The target is an Xcc1710-like domain-containing protein from Pseudomonadota.

Target sequence: MKLHADQPQSLNTVTGYGPGYIEINAIRHETAVLVMPEGNVEPWPVSRFEDLEPAHFEALLKKSPEVVLLGTGSTLRFPHPRLTAALSRLHIGVDAMDLQAACRTYNILMAEGRKVAAVLLVEPAA

Starting minibinder: MTIIEKFIEYLMKNYSFSRASLLRYFEEKKREMPELKGLSREEAYKRIAKELLPPYWEMFLASQ

In silico complex, binder last:
Amino acid sequence: MKLHADQPQSLNTVTGYGPGYIEINAIRHETAVLVMPEGNVEPWPVSRFEDLEPAHFEALLKKSPEVVLLGTGSTLRFPHPRLTAALSRLHIGVDAMDLQAACRTYNILMAEGRKVAAVLLVEPAA
Amino acid sequence: MTIIEKFIEYLMKNYSFSRASLLRYFEEKKREMPELKGLSREEAYKRIAKELLPPYWEMFLASQ
Repeated sequence: MKLHADQPQSLNTVTGYGPGYIEINAIRHETAVLVMPEGNVEPWPVSRFEDLEPAHFEALLKKSPEVVLLGTGSTLRFPHPRLTAALSRLHIGVDAMDLQAACRTYNILMAEGRKVAAVLLVEPAA
Repeated sequence: MTIIEKFIEYLMKNYSFSRASLLRYFEEKKREMPELKGLSREEAYKRIAKELLPPYWEMFLASQ
């Protein structure tokens, strides 16, 4: 799936996704990523939803996001509340979405000037 | 309000899940679980919450 991107080149924009990849600024990523509108796209060291740990979400605190999007891949799943507790204590919301919804919502929030952090799981290609 | 409506509002307030994500999740699971056919929407959602979201469901009940 290719998304139409009409934002300034300085913002990180999701430009595509599919089995086994997410494309940001036309660059393919084959493992999970942390993306925010500004800054470098970073690897997020999580392969599967089942491997999520509190530390993976706690690492987001230094980014000071207004909101976090968790892209859970092809199937929408909600993280155990113990995983996101540190963010909840600071009133930073974490919403869960499948890949398509997460990518589209990220681009919308980025274009609105929101300080969104998307952590997007990449499921292996079948 | 029904107990499921209260549960959904609890999740929105305490965990910032969007209503759209929650309703999509419940409808998706309802379609995937043939044992839920014939149940009312309320009973199907309650069973989904108990079976698939037990830490959230248990915390919600404790908060009531």

All structures and binding effects here are computed predictions, not measurements.

The first step makes the mutation L22Y in the binder's second helix, and predicted binding is much weaker. L22 rests against the target's F78, whereas the tyrosine variant has no reliable placement on the target. The larger ring may not fit the space that leucine fills. The starting design remains the baseline.

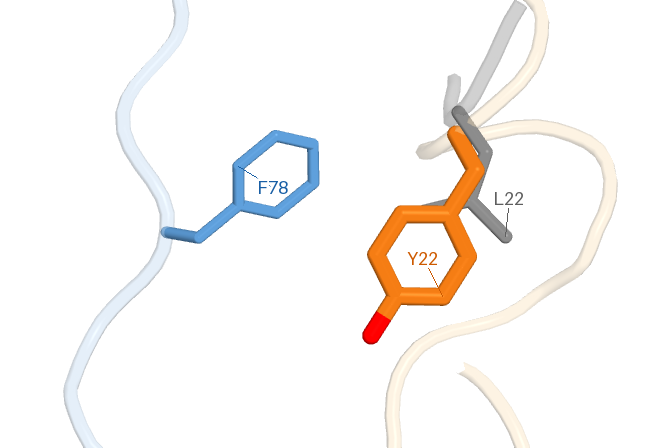
L22Y beside the target's F78, with the old side chain in gray, the new one in orange and the target in blue. In every panel, a dashed line is a polar contact in that particular model; the text counts only contacts that most of the models share.

Further along that helix, E28L brings a large predicted loss. The binder's E28 lies near the target's D98, so removing one of these negative charges might seem helpful. Yet with leucine the bound arrangement becomes uncertain. The contacts do not explain this result, and E28 stays.

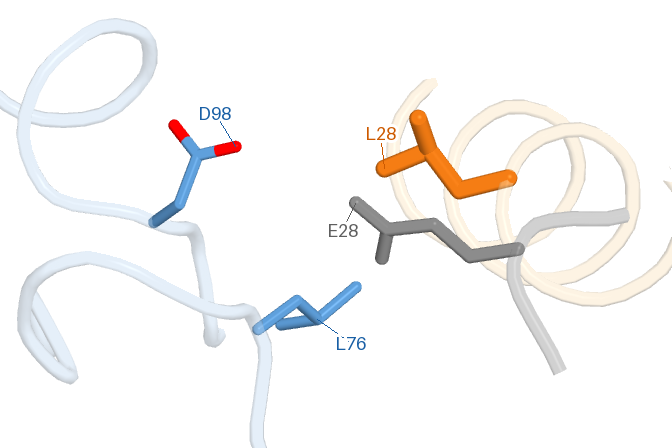
E28L with the target's L76 and D98.

Back at binder position 22, L22G is predicted to be strongly deleterious. Glycine has no side chain to lay against the target's F78, and no convincing complex emerges. It also tends to loosen helices. Taken with the tyrosine result, this suggests that the position needs a hydrophobic group of about leucine's size.

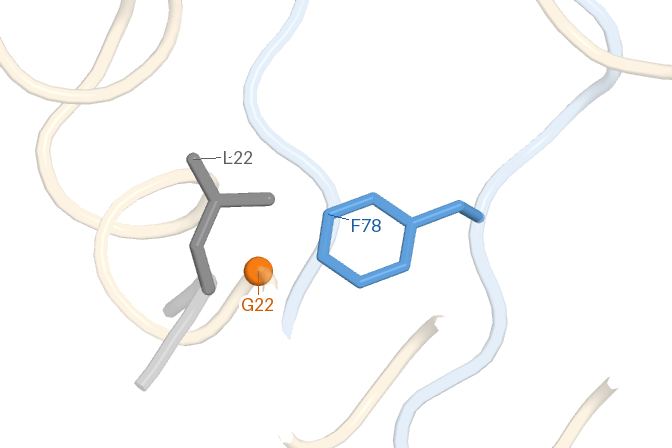
L22G next to the target's F78.

The next step, P55Y in the binder's fourth helix, makes predicted binding far weaker. Proline sits against the target's H80 and P81, while the tyrosine variant cannot be placed with confidence. A bulky aromatic ring probably needs more room than this close approach allows.

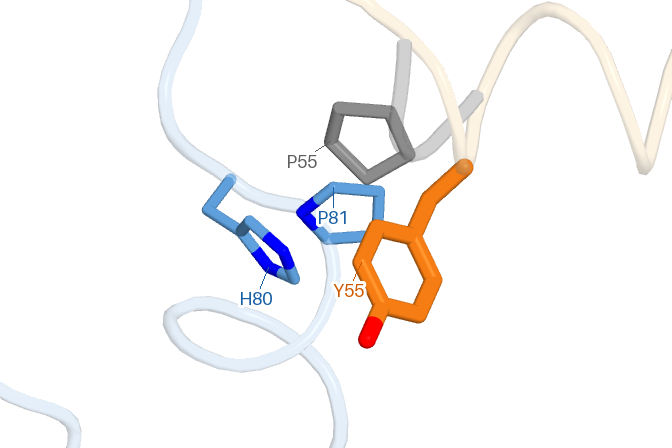
P55Y with the target's H80 and P81.

In the binder's first helix, N14Y is predicted to be neutral. Asparagine only grazes the target's S88, and tyrosine does no more despite its size. The added surface apparently finds little to rest on, and the mutation is not kept.

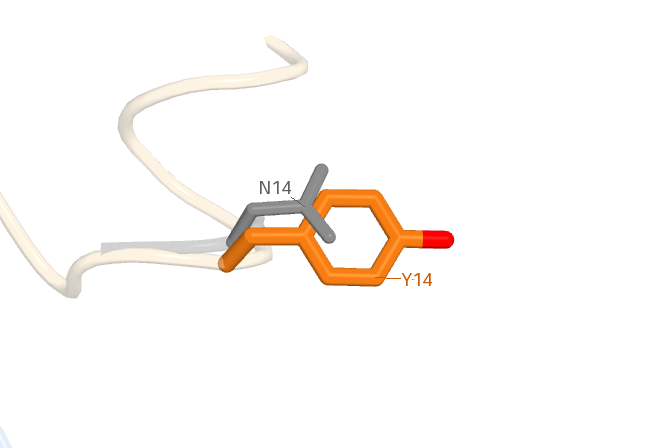
N14Y, with no target residue near enough to be drawn.

N14T, at the same position, leaves predicted binding about the same. Threonine gives up the faint touch on the target's S88 and makes no lasting contact in its place. Three quite different side chains fare alike, as one might expect at the edge of an interface. The baseline keeps N14.

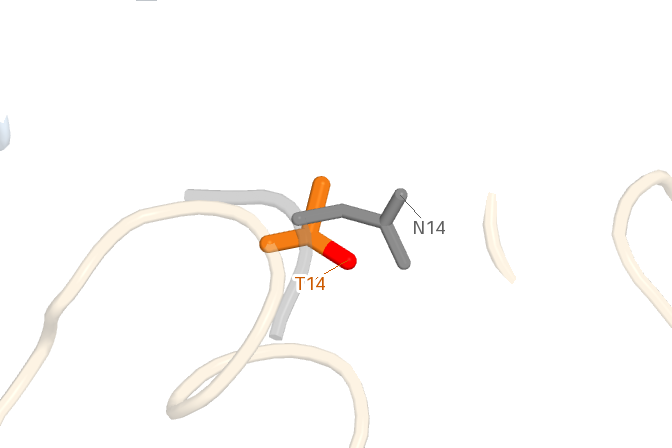
N14T, with no target residue close enough to appear.

With K29I, in the binder's second helix, comes a large predicted loss. K29 has no consistent contact with the target, yet replacing it leaves the binder's position in doubt. The contacts offer no explanation, though trading a charged residue for a hydrophobic, beta-branched one could affect the binder's own fold.

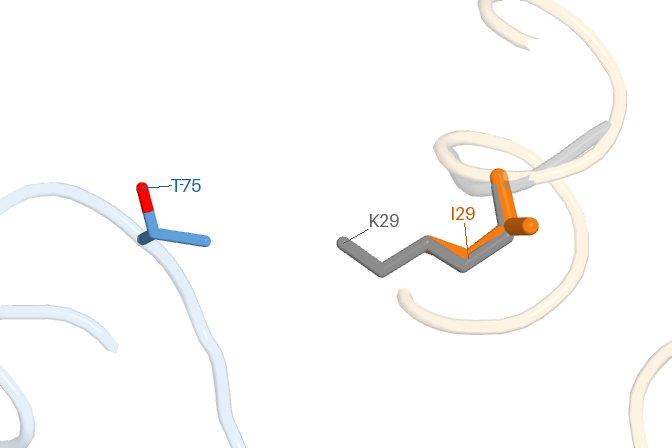
K29I laid onto the baseline's pose, with the target's T75.

F17E changes the loop between the binder's first two helices, and predicted binding is weaker. F17 nestles against the target's F78 and V94, both hydrophobic. With glutamate there is no dependable bound structure, plausibly because the aromatic packing is gone and a charge is costly to bury in its place.

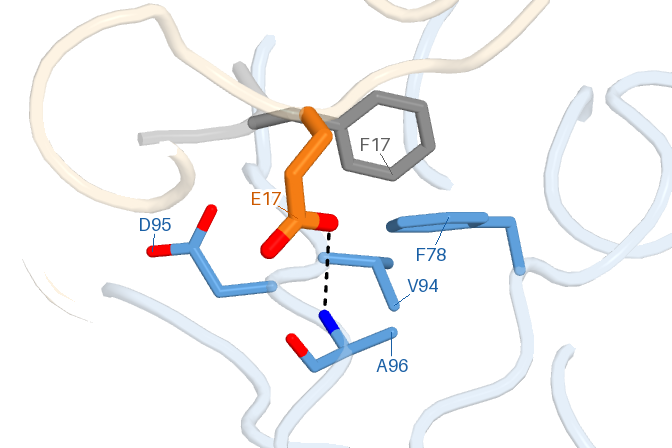
F17E among the target's F78, V94, D95 and A96.

Returning to the fourth helix, P55I is predicted to be highly deleterious. Proline's contacts with the target's H80 and P81 give way to a poorly defined complex. Isoleucine is smaller than tyrosine, but it branches right beside the backbone and may still be too bulky here.

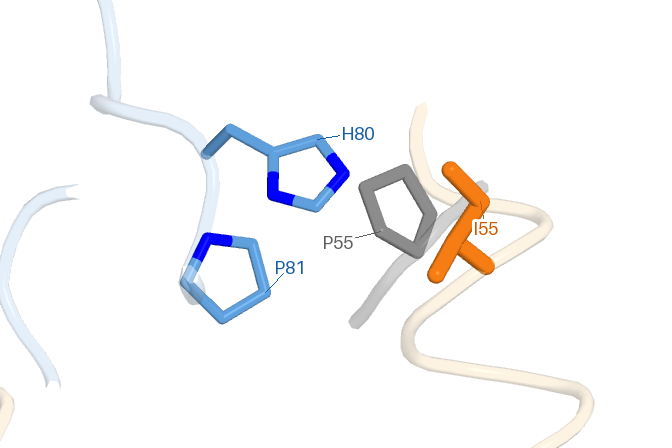
P55I facing the target's H80 and P81.

One helical turn away, M59Y leaves predicted binding much weaker. The binder's M59 leans on the target's P81, and with tyrosine the model no longer settles on how the proteins meet. Methionine can bend to follow a surface, which a rigid ring may be unable to do at this spot.

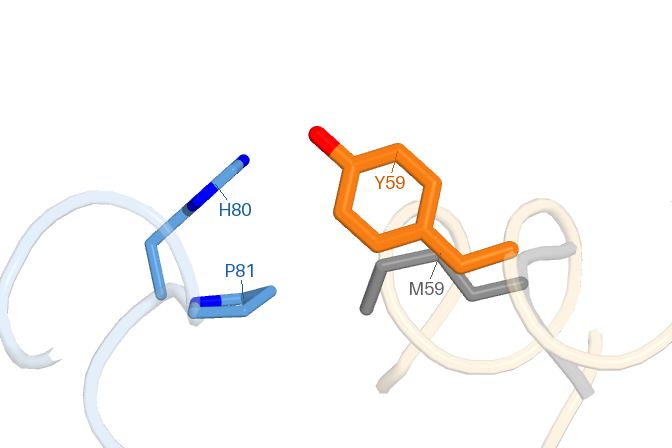
M59Y near the target's H80 and P81.

Y25F removes a hydroxyl group in the binder's second helix, with essentially no predicted change. Tyrosine touches the target's L76 and F78, while phenylalanine holds on to F78 alone. Elsewhere, the binder's Y15 loses its contact with the target's P81. The ring against F78 seems to be what matters most at position 25. The starting design is still the baseline.

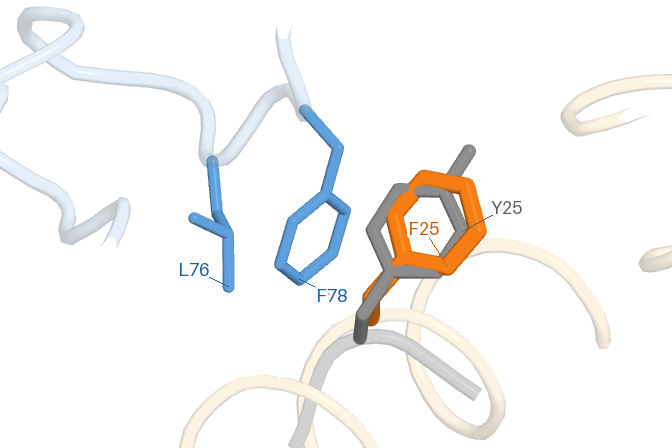
Y25F with the target's L76 and F78.

Another aromatic swap, Y56W in the fourth helix, gives a large predicted loss. The binder's Y56 hydrogen-bonds to the backbone of the target's P79 and lies against both P79 and P81. The tryptophan variant yields no trustworthy complex. Its ring system is larger and lacks the hydroxyl, so it probably cannot reproduce that combination of bonding and fit.

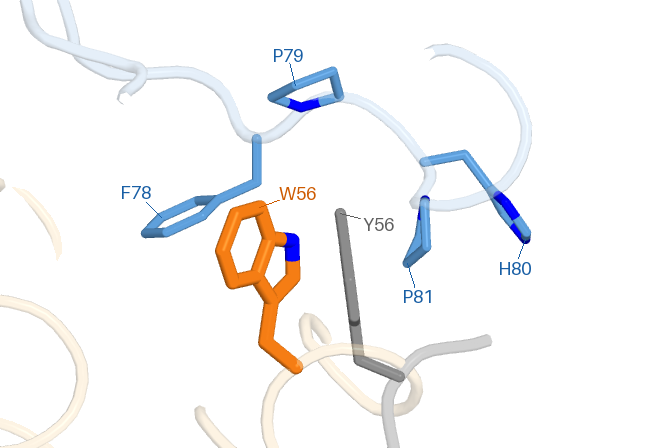
Y56W alongside the target's F78, P79, H80 and P81.

R24K, in the binder's second helix, is predicted to be beneficial. Arginine forms a salt bridge with the target's D98. Lysine preserves it and also settles against the target's L76. The likely advantage is that lysine's hydrocarbon stem can meet the leucine while its charged tip still reaches the aspartate. This variant becomes the baseline.

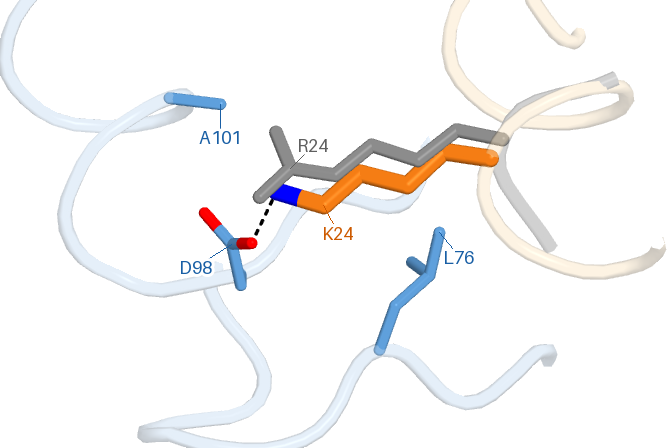
R24K with the target's L76, D98 and A101.

On that background, P55A makes predicted binding stronger. Alanine touches the same target residues as proline, H80 and P81, so the contacts alone do not account for the gain. Since tyrosine and isoleucine both fare badly, a reasonable inference is that this position favors a small side chain, and alanine also suits a helix well. The baseline now carries R24K and P55A.

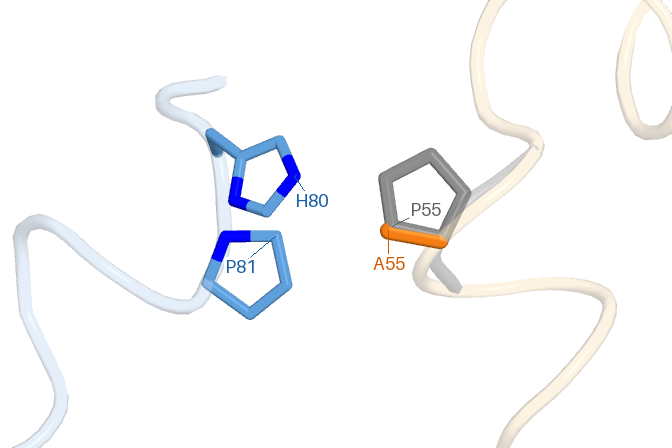
P55A beside the target's H80 and P81.

The next step puts F17L in the binder's loop, and the result is a large predicted loss. Leucine still reaches the target's F78 but loses phenylalanine's contact with V94. Hydrophobicity alone appears insufficient: the position seems to need a broad ring that spans both residues, which neither leucine nor glutamate supplies. F17 stays.

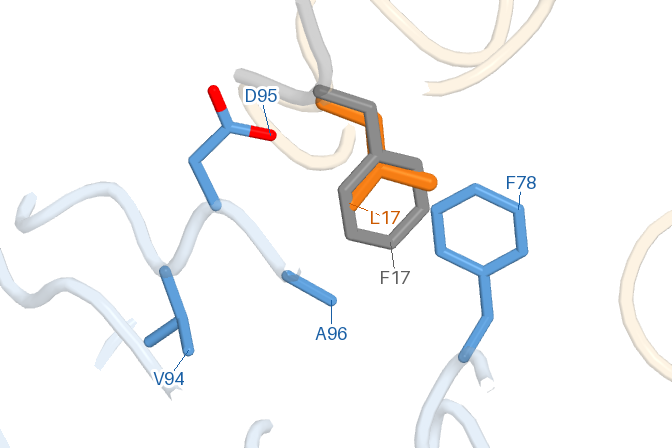
F17L with the target's F78, V94, D95 and A96.

With K24Y, predicted binding is far weaker. The baseline's lysine engages the target's L76 and D98, whereas the tyrosine variant has no clear way of docking. Tyrosine cannot form the salt bridge, and its ring may also be awkward in a space suited to a flexible chain.

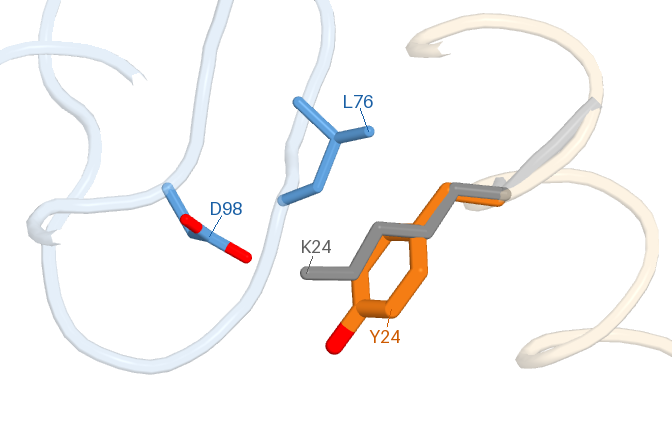
K24Y overlaid on the baseline's pose, with the target's L76 and D98.

S21A, in the binder's second helix, is predicted to be strongly deleterious. In the baseline, S21 touches the target's F78 and hydrogen-bonds to the backbone of A96. Without its hydroxyl, the placement of the binder becomes unreliable. That small polar group probably helps fix the helix against the target's strand, and serine is retained.

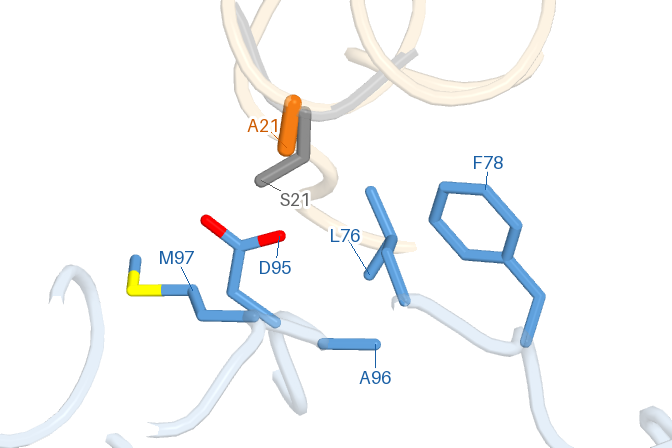
S21A among the target's L76, F78, D95, A96 and M97.

In the loop after the binder's first helix, S16G produces a large predicted gain. Serine rests on the target's G93, while glycine only brushes G93, V94 and D95. The new interactions appear next door, where the binder's Y15 now meets the target's S88 and forms a backbone-to-backbone hydrogen bond with V94. Glycine allows backbone angles that other residues resist, which may let the loop line up with the target's strand. S16G joins the baseline.

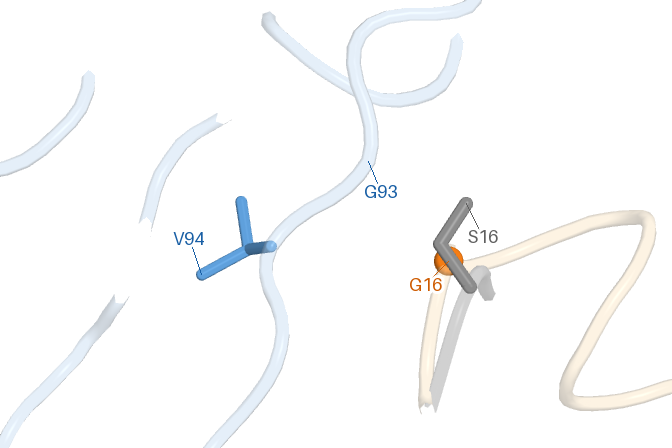
S16G next to the target's G93 and V94.

Against this baseline, K24L makes predicted binding weaker. Leucine keeps the contact with the target's L76 but cannot pair with D98. Both uncharged replacements at binder position 24 fall short of lysine, which suggests that the positive charge matters alongside the packing. K24 is kept.

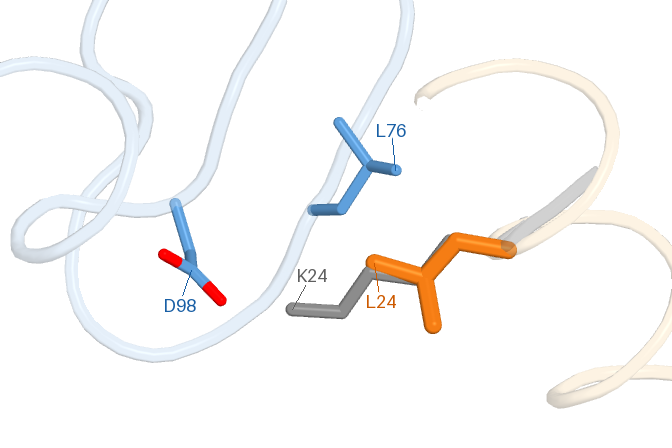
K24L with the target's L76 and D98.

The best design overall combines S16G, R24K and P55A. Its predicted binding is much stronger than that of the starting design, and its interface is modelled with confidence.

Final minibinder: MTIIEKFIEYLMKNYGFSRASLLKYFEEKKREMPELKGLSREEAYKRIAKELLPAYWEMFLASQ

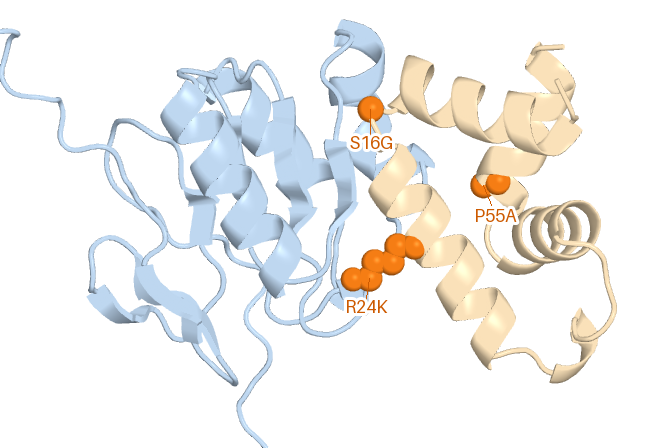
The whole final complex, with the target in pale blue, the binder in pale orange and the mutations S16G, R24K and P55A as orange spheres.

For this target, the predictions favor a binder that surrounds the target's F78 with well-fitted, mostly hydrophobic side chains, here the binder's F17, S21, L22, Y25 and L53. Binder position 17 does best with a phenylalanine that also reaches the target's V94, position 22 prefers leucine to a much larger or smaller residue, and position 25 accepts tyrosine or phenylalanine. Along the target's P79, H80 and P81, the favored binder residues are a small alanine at 55, a hydrogen-bonding tyrosine at 56 and a flexible methionine at 59.

Polar contacts appear to hold that packing in register. The binder's Y15, S18 and S21 hydrogen-bond to the target's strand from V94 to A96, and the predictions favor glycine at binder position 16 and the serine hydroxyl at 21. At position 24 they favor lysine, which serves both the target's L76 and its D98. They argue against extra bulk at binder positions 22, 55, 56 and 59, and against losing the ring at 17 or the charge at 24. They also disfavor the hydrophobic replacements tried for the binder's E28 and K29, even though neither residue makes an obviously helpful contact.